# Antibody substitutions at the interface with a Sphingobacteriaceae YceI family protein

The target was a YceI family protein from Sphingobacteriaceae.

Target sequence: MNFWKIDPPHSAIHFKVKHMLIATVTGLFTKFKGTVESTNGANFEDSRAEISIETNSVYTNETYRDDHLRSPEFFDAEKFPNITFSSTSLIKTKNENHFLLSGNLTIKGITKEVKLTAIYGGSVEDNGQLKAGFEVTGTISRKAFDLTYNPLMEAGGMVVSENVDILANIELVKA

Starting antibody Fv, numbered sequentially along each chain: VH: QVQLQESGPGLVKPSETLSLTCTVSGYSITSGGSWNWIRQPFGKGLEWMGYINAAEIKSFNPSLKNRVTISRDTSKNQFSLKLSSVTAADTAVYYCARSRVLRGFDYWGQGTTVTVSS VL: DIQMTQSPSSLSASVGDRVTITCRASQDINKDLNWYQQKPGKAPKLLIYYADKLQSGVPSRFSGSGSGTDYTFTISSLQPEDIATYFCQQGFSKPYTFGGGTKLEIK

Predicted complex (target, then binder):
């Protein structure tokens, strides 16, 4: 059995949305943890990932926005303190080191299957510890998770886009 | 080798919190695996309640409506269950069990009976 | 939630008989299906994991097969000590769920 833990200081979980169709607003979550467990250590294809993100750790570099994102109008972080992801499969694609990562994402108590792209960045040994890197990308719908607050312009334009791009850079340390 | 043993009160009053502890020997709960609570009402099937894994990631059965808390004490190699607002429907045998990916629940405690009664 | 339908609910057989129990999942569970034996007053014991893999220390008369949604548990030659209730369980998606059980008795 191979057991890996996310190394949070060397990892990052970001999201991006379009603002007024012309700019990108980037946010991140500063507190998270995760594991990857597999029966065959060199081949992550039989692995299962478990990720937990502290919802109240959302950061967009604007205090008023961050407080609103934590509030009942959006994430309701007090009632739903964690965003979670549990993988169900990791399947090789034609592209070298590219995988289709499928799993169940839970936000605000709502669980949806999502399909993400995971790119394996290789493994190294550092100070007797085996480390592995992954870049994970994908797109989710805010509406699917009841994240529907969007301050509309009076002229009927949406301020924030429906789709949210996810980018996670993950370093794993073998336990 | 790996052994799990449940402990806690056998009788709990309605509306109170059920609290159980599982002591693990022969394997560190921080080295790997997922550490589960599973219950079985008398004459009925098994119900997975939730787990805490070796990195303290938790998952719970949504059927329990957020009444479940699972925690651990790594210094004692123990993990614990709290089930709030209990009713007679929570009367069951409670098991702790280890799971590993694609390996099922490979080690179980002996089980402890908890009765909810005034 | 993935529903696990196990049949039969009870079964009576003679020593030496071949016994077959089936388990059907409400969706494809990709062989992440386990079988347990539970004797009266005891905890369940894992017999088969990943549909067809024999757990260490389990007699070879026990076997499993299947894929997709349909799974089968077999005892090739029933022994007196095999009196128990047998459960299937899927580990593919949370919440993990169990079949309703099959009570096996000796005639």

All structures and outcomes here were computed predictions, and none was measured in a laboratory.

## The light-chain loops and CDR-H2

The first design put glycine in place of light-chain Asp32 and ranked about level with the start, which remained the working design. The CDR-L1 aspartate had formed a salt bridge with target Arg48, whereas glycine made no consistent contact. Heavy-chain Ala55 and Val101 also lost their packing against target Lys5 and Met1, respectively. The salt bridge therefore seemed dispensable here.

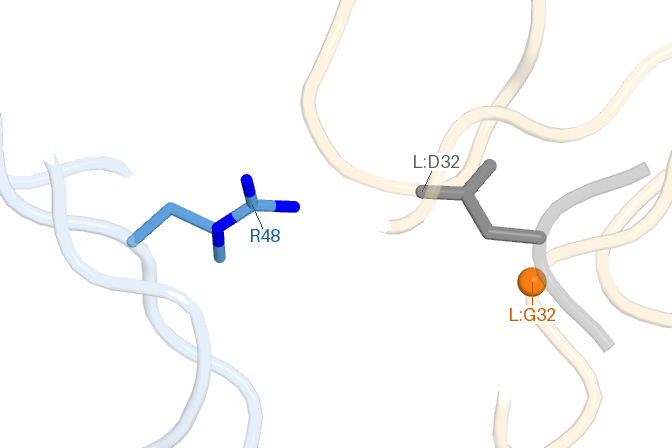
Glycine in place of light-chain Asp32 near target Arg48, with the old side chain gray, the new residue orange and the target's residues blue. These views use one predicted model apiece and draw its polar contacts as dashes; some don't hold up in repeat predictions, and the text doesn't count them.

With histidine in place of heavy-chain Glu56, the design ranked far lower. This CDR-H2 glutamate had made a backbone hydrogen bond to target Lys33, and the variant could not be placed reliably on the target. A backbone bond did not explain such sensitivity to the side chain, although negative charge near the lysine may have helped.

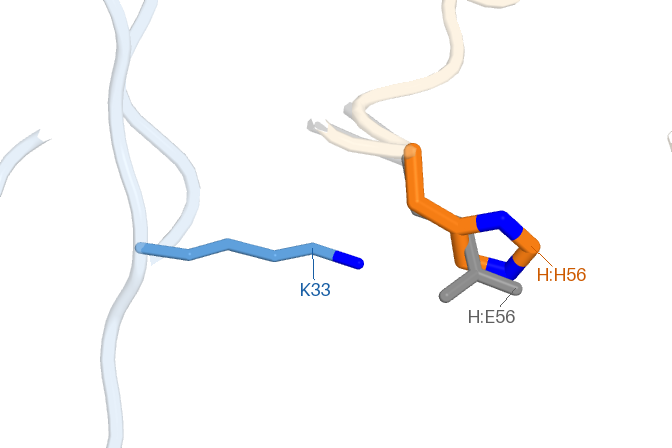
Histidine in place of heavy-chain Glu56, beside target Lys33.

Serine in place of light-chain Lys94 ranked far lower too. From CDR-L3, the lysine had formed a salt bridge with target Glu50 and a hydrogen bond with target Ser86. Serine, short and uncharged, probably could not replace them, and the predicted binding position became uncertain.

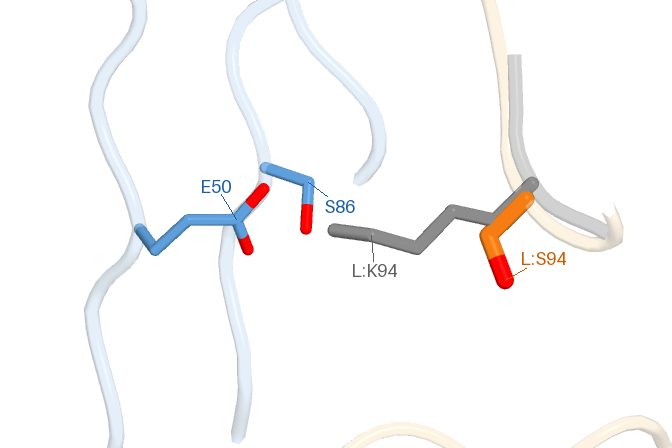
Serine in place of light-chain Lys94, with target Glu50 and Ser86.

A design with arginine in place of heavy-chain Asn53 ranked far below the working design. The asparagine had hydrogen-bonded to Thr35 on a target strand, while arginine gave no dependable complex. Its long, charged side chain may have been unable to fit a site suited to a small amide.

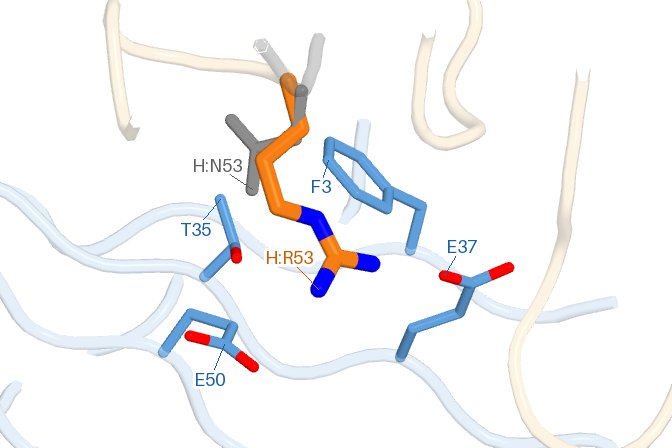
Arginine in place of heavy-chain Asn53, overlaid on the earlier pose with target Phe3, Thr35, Glu37 and Glu50.

The next design combined phenylalanine in place of heavy-chain Ile57, glutamine in place of heavy-chain Leu102 and serine in place of light-chain Phe92, and it ranked far lower. The isoleucine had lain across target Lys33, Gly34, Thr35 and Glu50, the leucine against target Asp46, and the original phenylalanine against target Thr88. With the variant's placement uncertain, the loss could not be traced to any one substitution.

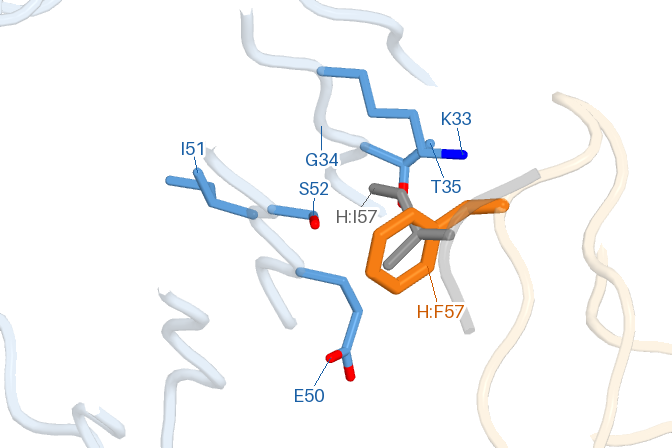
Phenylalanine in place of heavy-chain Ile57, among target Lys33, Gly34, Thr35 and Glu50.

## CDR-H3 and the contacts around target Glu50

Glutamine in place of heavy-chain Arg100 ranked higher and entered the working design. Both side chains rested against target Met1, and heavy-chain Arg103, also in CDR-H3, now reached that methionine as well. The smaller, neutral glutamine may have let the loop settle more easily by the target's amino terminus.

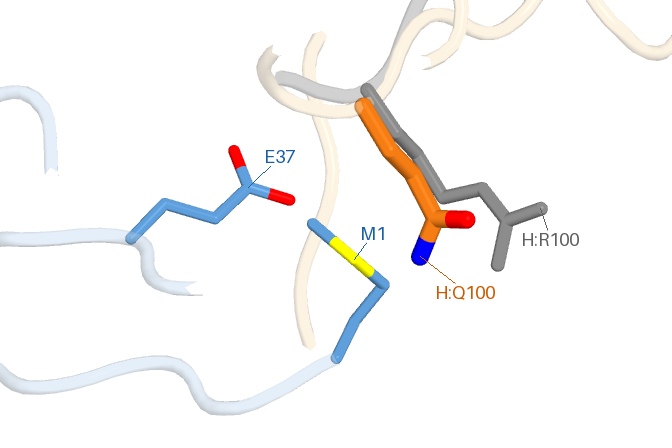
Glutamine in place of heavy-chain Arg100, near target Met1 and Glu37.

Together, lysine in place of heavy-chain Ile57, isoleucine in place of heavy-chain Leu102 and methionine in place of light-chain Lys94 ranked far lower than the new working design. These substitutions put a charge into the packing against target Lys33, Gly34 and Glu50, reshaped the side chain beside target Asp46, and removed the light-chain salt bridge to target Glu50. No reliable structure emerged, and their effects could not be separated.

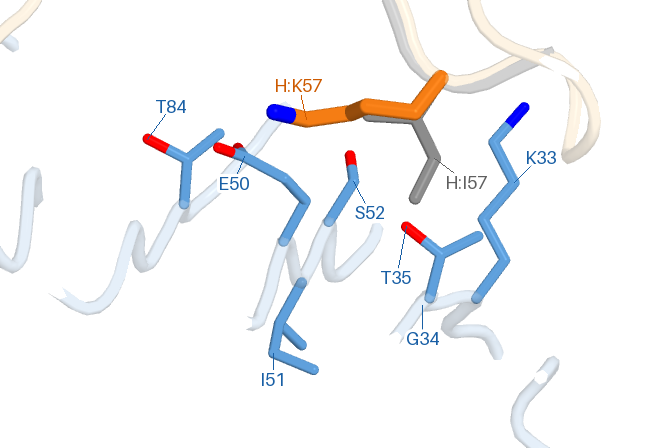
Lysine in place of heavy-chain Ile57, overlaid on the earlier pose with target Lys33, Gly34, Glu50 and their neighbors.

With glycine in place of heavy-chain Val101, the ranking was far lower. Valine had covered target Met1, Glu37, Ser38 and Arg48, whereas glycine made only a backbone hydrogen bond to that arginine. Heavy-chain Gly33 gained a backbone hydrogen bond to target Glu37, but heavy-chain Arg103 left target Met1. In this setting, the new bonds apparently did not make up for the lost packing.

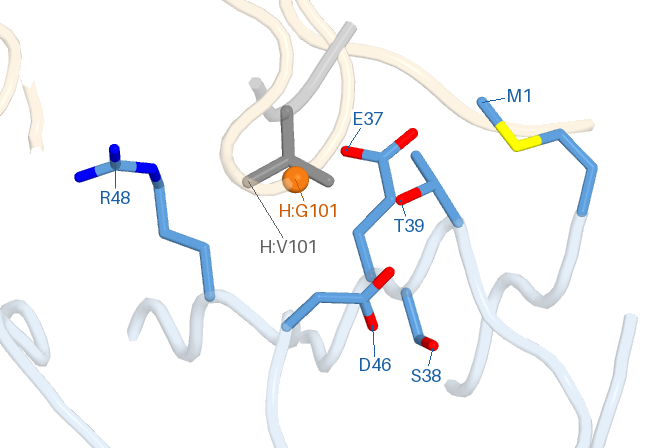
Glycine in place of heavy-chain Val101, among target Met1, Glu37, Ser38 and Arg48.

Leucine in place of light-chain Lys94 also ranked far lower. A nonpolar side chain could not reproduce the bonds to target Glu50 and Ser86, and the complex was poorly defined, as it had been with serine. The working design at this stage seemed to depend on the lysine.

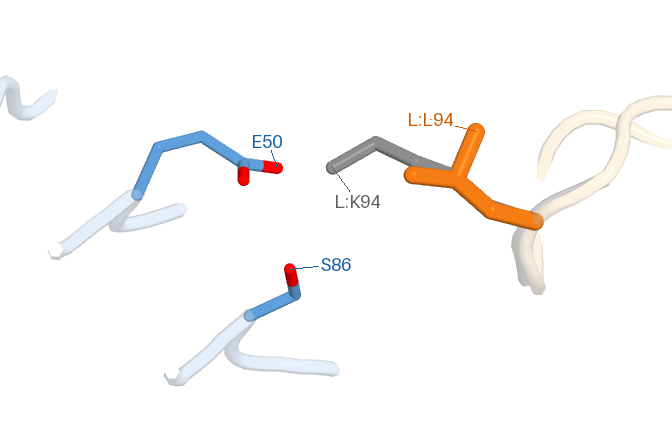
Leucine in place of light-chain Lys94, overlaid on the earlier pose with target Glu50 and Ser86.

A design carrying aspartate in place of heavy-chain Ser31, arginine in place of heavy-chain Leu102 and leucine in place of light-chain Lys94 ranked higher, and all three substitutions were carried forward. The aspartate, like the serine before it, only grazed target Phe3. The arginine kept the packing against target Asp46 and added a salt bridge to it. Light-chain Leu94 made only glancing contacts, while light-chain Gly91 and Phe92 gained backbone hydrogen bonds to target Arg48.

Because the same leucine alone had ranked far lower, one or both heavy-chain substitutions evidently offset the missing lysine. The new salt bridge was a plausible cause, but no design isolated it.

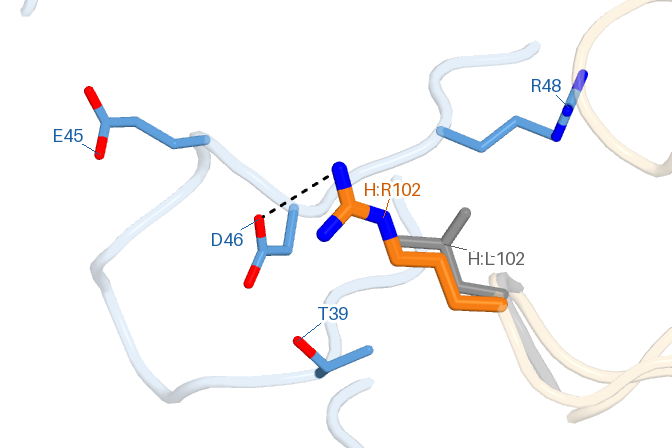
Arginine in place of heavy-chain Leu102, with target Thr39, Glu45, Asp46 and Arg48.

## The heavy-chain loops from target Met1 to Arg48

Valine in place of heavy-chain Gln100 ranked lower than this working design. Contact with target Met1 persisted, while heavy-chain Arg102 gained a hydrogen bond to the backbone of target Asp46 and came close to target Arg48. Repulsion between the arginines or valine's branched shape may have mattered, but the contacts gave no clear explanation.

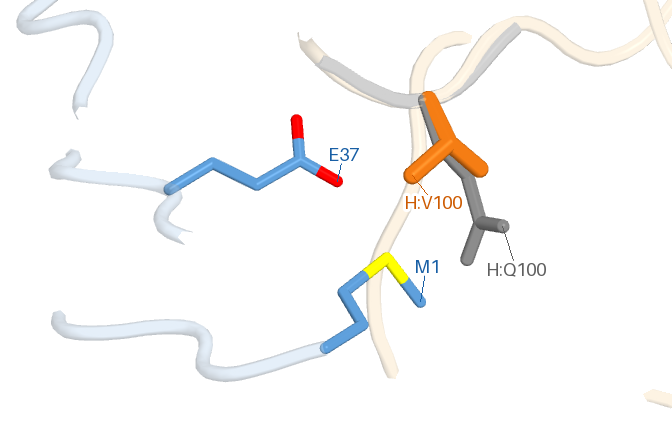
Valine in place of heavy-chain Gln100, near target Met1 and Glu37.

The design with phenylalanine in place of heavy-chain Glu56 ranked lower. The backbone hydrogen bond to target Lys33 survived, and heavy-chain Ile57 gained contact with target Ser52. As with histidine, the cost may have come from removing a negative charge near the lysine.

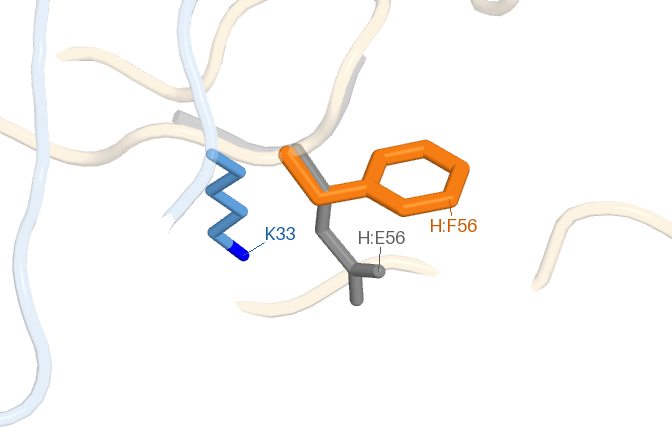
Phenylalanine in place of heavy-chain Glu56, beside target Lys33.

Tyrosine in place of heavy-chain Gly33, in CDR-H1, ranked far lower. Glycine had only brushed target Glu37. The tyrosine leaned on target Met1, heavy-chain Val101 lost its contact there, and heavy-chain Arg102 gained a hydrogen bond to the backbone of target Asp46. The bulky ring probably crowded CDR-H3.

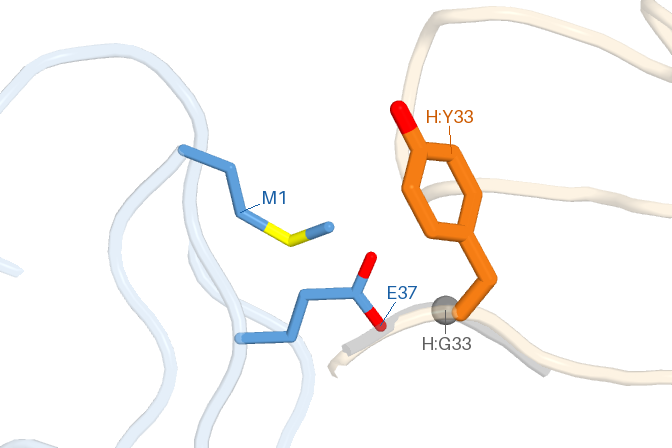
Tyrosine in place of heavy-chain Gly33, with target Met1 and Glu37.

Glycine in place of heavy-chain Val101, tried on the current working design, ranked higher and was kept. It gave up valine's packing, retained the backbone hydrogen bond to target Glu37 and added one to target Arg48. Heavy-chain Gly33 gained a backbone bond to target Glu37, heavy-chain Ile57 reached target Ser52, and heavy-chain Arg102 bonded to the backbone of target Ser47. Light-chain Phe92 lost its backbone bond to target Arg48.

This substitution had ranked far lower before heavy-chain Asp31 and Arg102 and light-chain Leu94 were present. Glycine's flexibility may have become useful only once a neighboring arginine could anchor the loop.

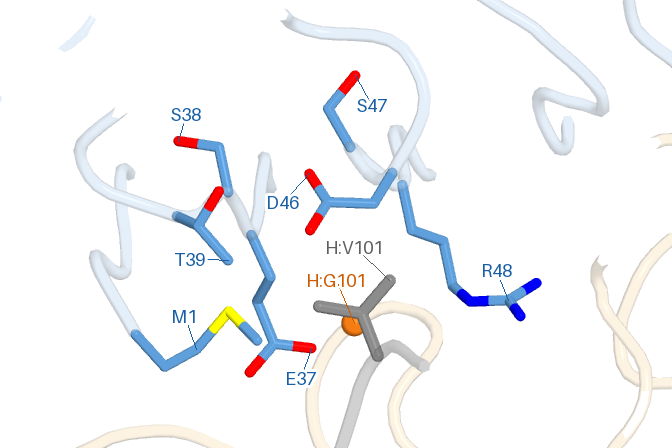
Glycine in place of heavy-chain Val101, among target Met1, Glu37, Ser47 and Arg48.

Aspartate in place of heavy-chain Glu56, glutamate in place of heavy-chain Ile57 and tyrosine in place of heavy-chain Gly101 together ranked far lower. The original residues had contacted target Lys33, Gly34, Glu37, Arg48, Glu50 and Ser52, and the variant had no trustworthy placement. An acid facing target Glu50 or a ring in the close-fitting CDR-H3 could have been responsible, but none of the substitutions was tested alone.

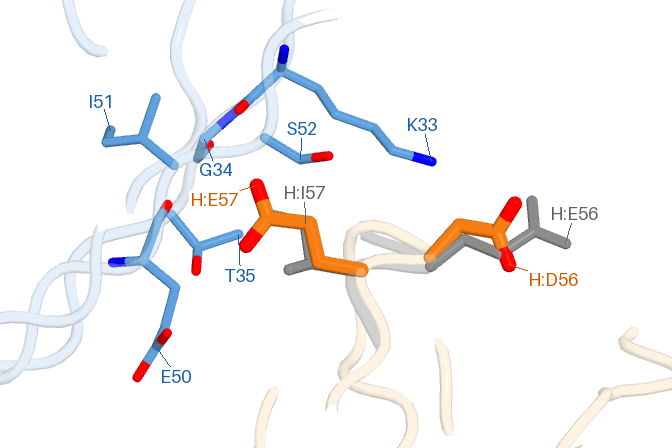
Glutamate in place of heavy-chain Ile57 and aspartate in place of heavy-chain Glu56, overlaid on the earlier pose near target Lys33, Gly34, Glu50 and Ser52.

With lysine in place of heavy-chain Asn53, the design ranked far lower. Replacing the hydrogen-bond partner of target Thr35 again left the complex uncertain. Taken with the arginine result, this suggested that the site did not accommodate long, positive side chains.

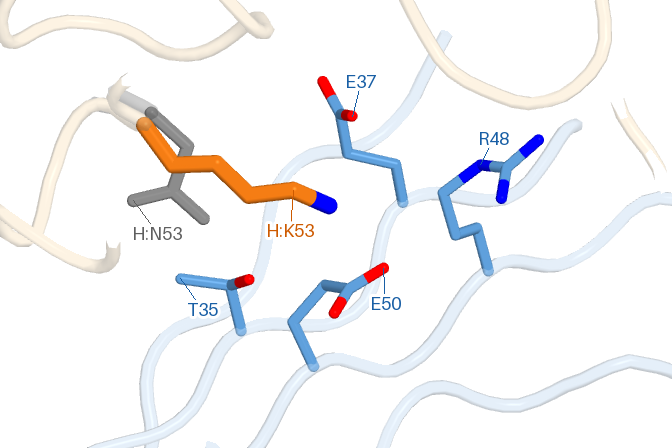
Lysine in place of heavy-chain Asn53, overlaid on the earlier pose with target Thr35, Glu37, Arg48 and Glu50.

A design with phenylalanine in place of both heavy-chain Gln100 and Gly101, plus glutamine in place of heavy-chain Arg102, ranked far lower. Heavy-chain Phe100 stayed against target Met1, and heavy-chain Phe101 spread over target Met1, Glu37, Thr39 and Asp46 through Arg48. However, the glutamine only skimmed target Thr39, whereas the arginine had lain along target Asp46 through Arg48 and Thr88, hydrogen-bonding to target Ser47 and Ser87.

Target Arg48 lost its bonds to heavy-chain residue 101 and light-chain Asp32 and Gly91. Heavy-chain Gly33 released target Glu37, although heavy-chain Thr30 gained a backbone bond to target Lys5. Whichever substitution was responsible, the added packing seemed a poor exchange for this polar network.

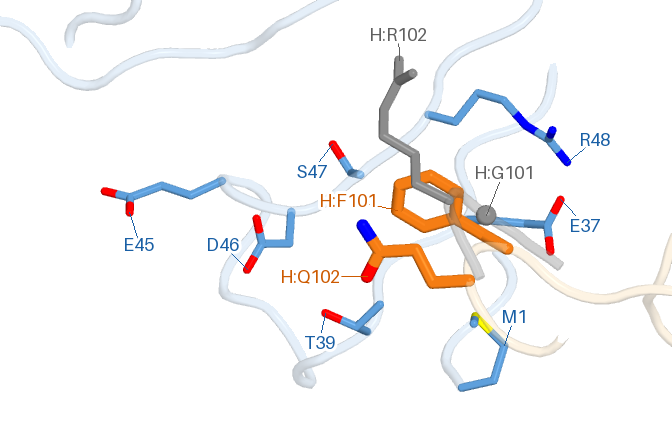
Phenylalanine in place of heavy-chain Gly101 and glutamine in place of heavy-chain Arg102, near target Met1, Glu37, Thr39, Asp46 and Arg48.

## The whole interface

The best design overall carried heavy-chain Asp31, Gln100, Gly101 and Arg102 with light-chain Leu94. It ranked far higher than the start, and its interface was predicted with confidence.

Final sequence: VH: QVQLQESGPGLVKPSETLSLTCTVSGYSITDGGSWNWIRQPFGKGLEWMGYINAAEIKSFNPSLKNRVTISRDTSKNQFSLKLSSVTAADTAVYYCARSQGRRGFDYWGQGTTVTVSS VL: DIQMTQSPSSLSASVGDRVTITCRASQDINKDLNWYQQKPGKAPKLLIYYADKLQSGVPSRFSGSGSGTDYTFTISSLQPEDIATYFCQQGFSLPYTFGGGTKLEIK

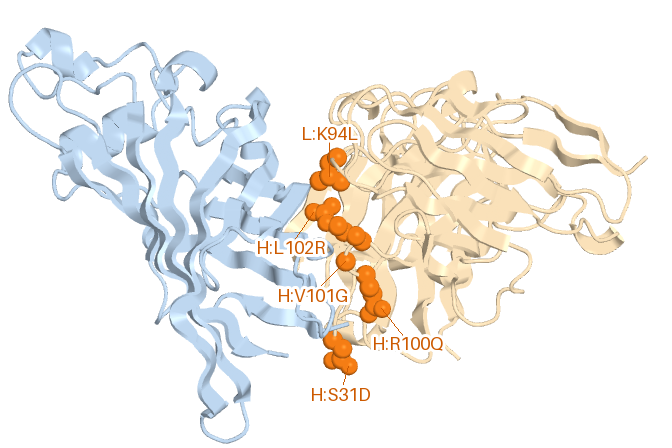
The final complex, with the target pale blue, the binder pale orange and the side chains that differ from the start as orange spheres.

The predictions favored a polar CDR-H3, with heavy-chain Gln100 and Arg103 against target Met1, heavy-chain Gly101 making backbone bonds to target Glu37 and Arg48, and heavy-chain Arg102 reaching target Asp46, Ser47 and Ser87. Light-chain Asp32, Gly91 and Tyr96 surrounded target Arg48, while aromatic light-chain Tyr50 and Phe92 met target Glu45 and Thr88.

Along the target's strands, they favored the small amide of heavy-chain Asn53 at target Thr35 and acidic heavy-chain Glu56 near target Lys33. Heavy-chain Tyr51 hydrogen-bonded to target Glu50 and nonpolar heavy-chain Ile57 packed beside it, though neither was tested individually.

The predictions disfavored long positive side chains at heavy-chain position 53 and rings at heavy-chain positions 33 and 56. They favored removing light-chain Lys94 or heavy-chain Val101 only in designs that also carried heavy-chain Asp31 and Arg102.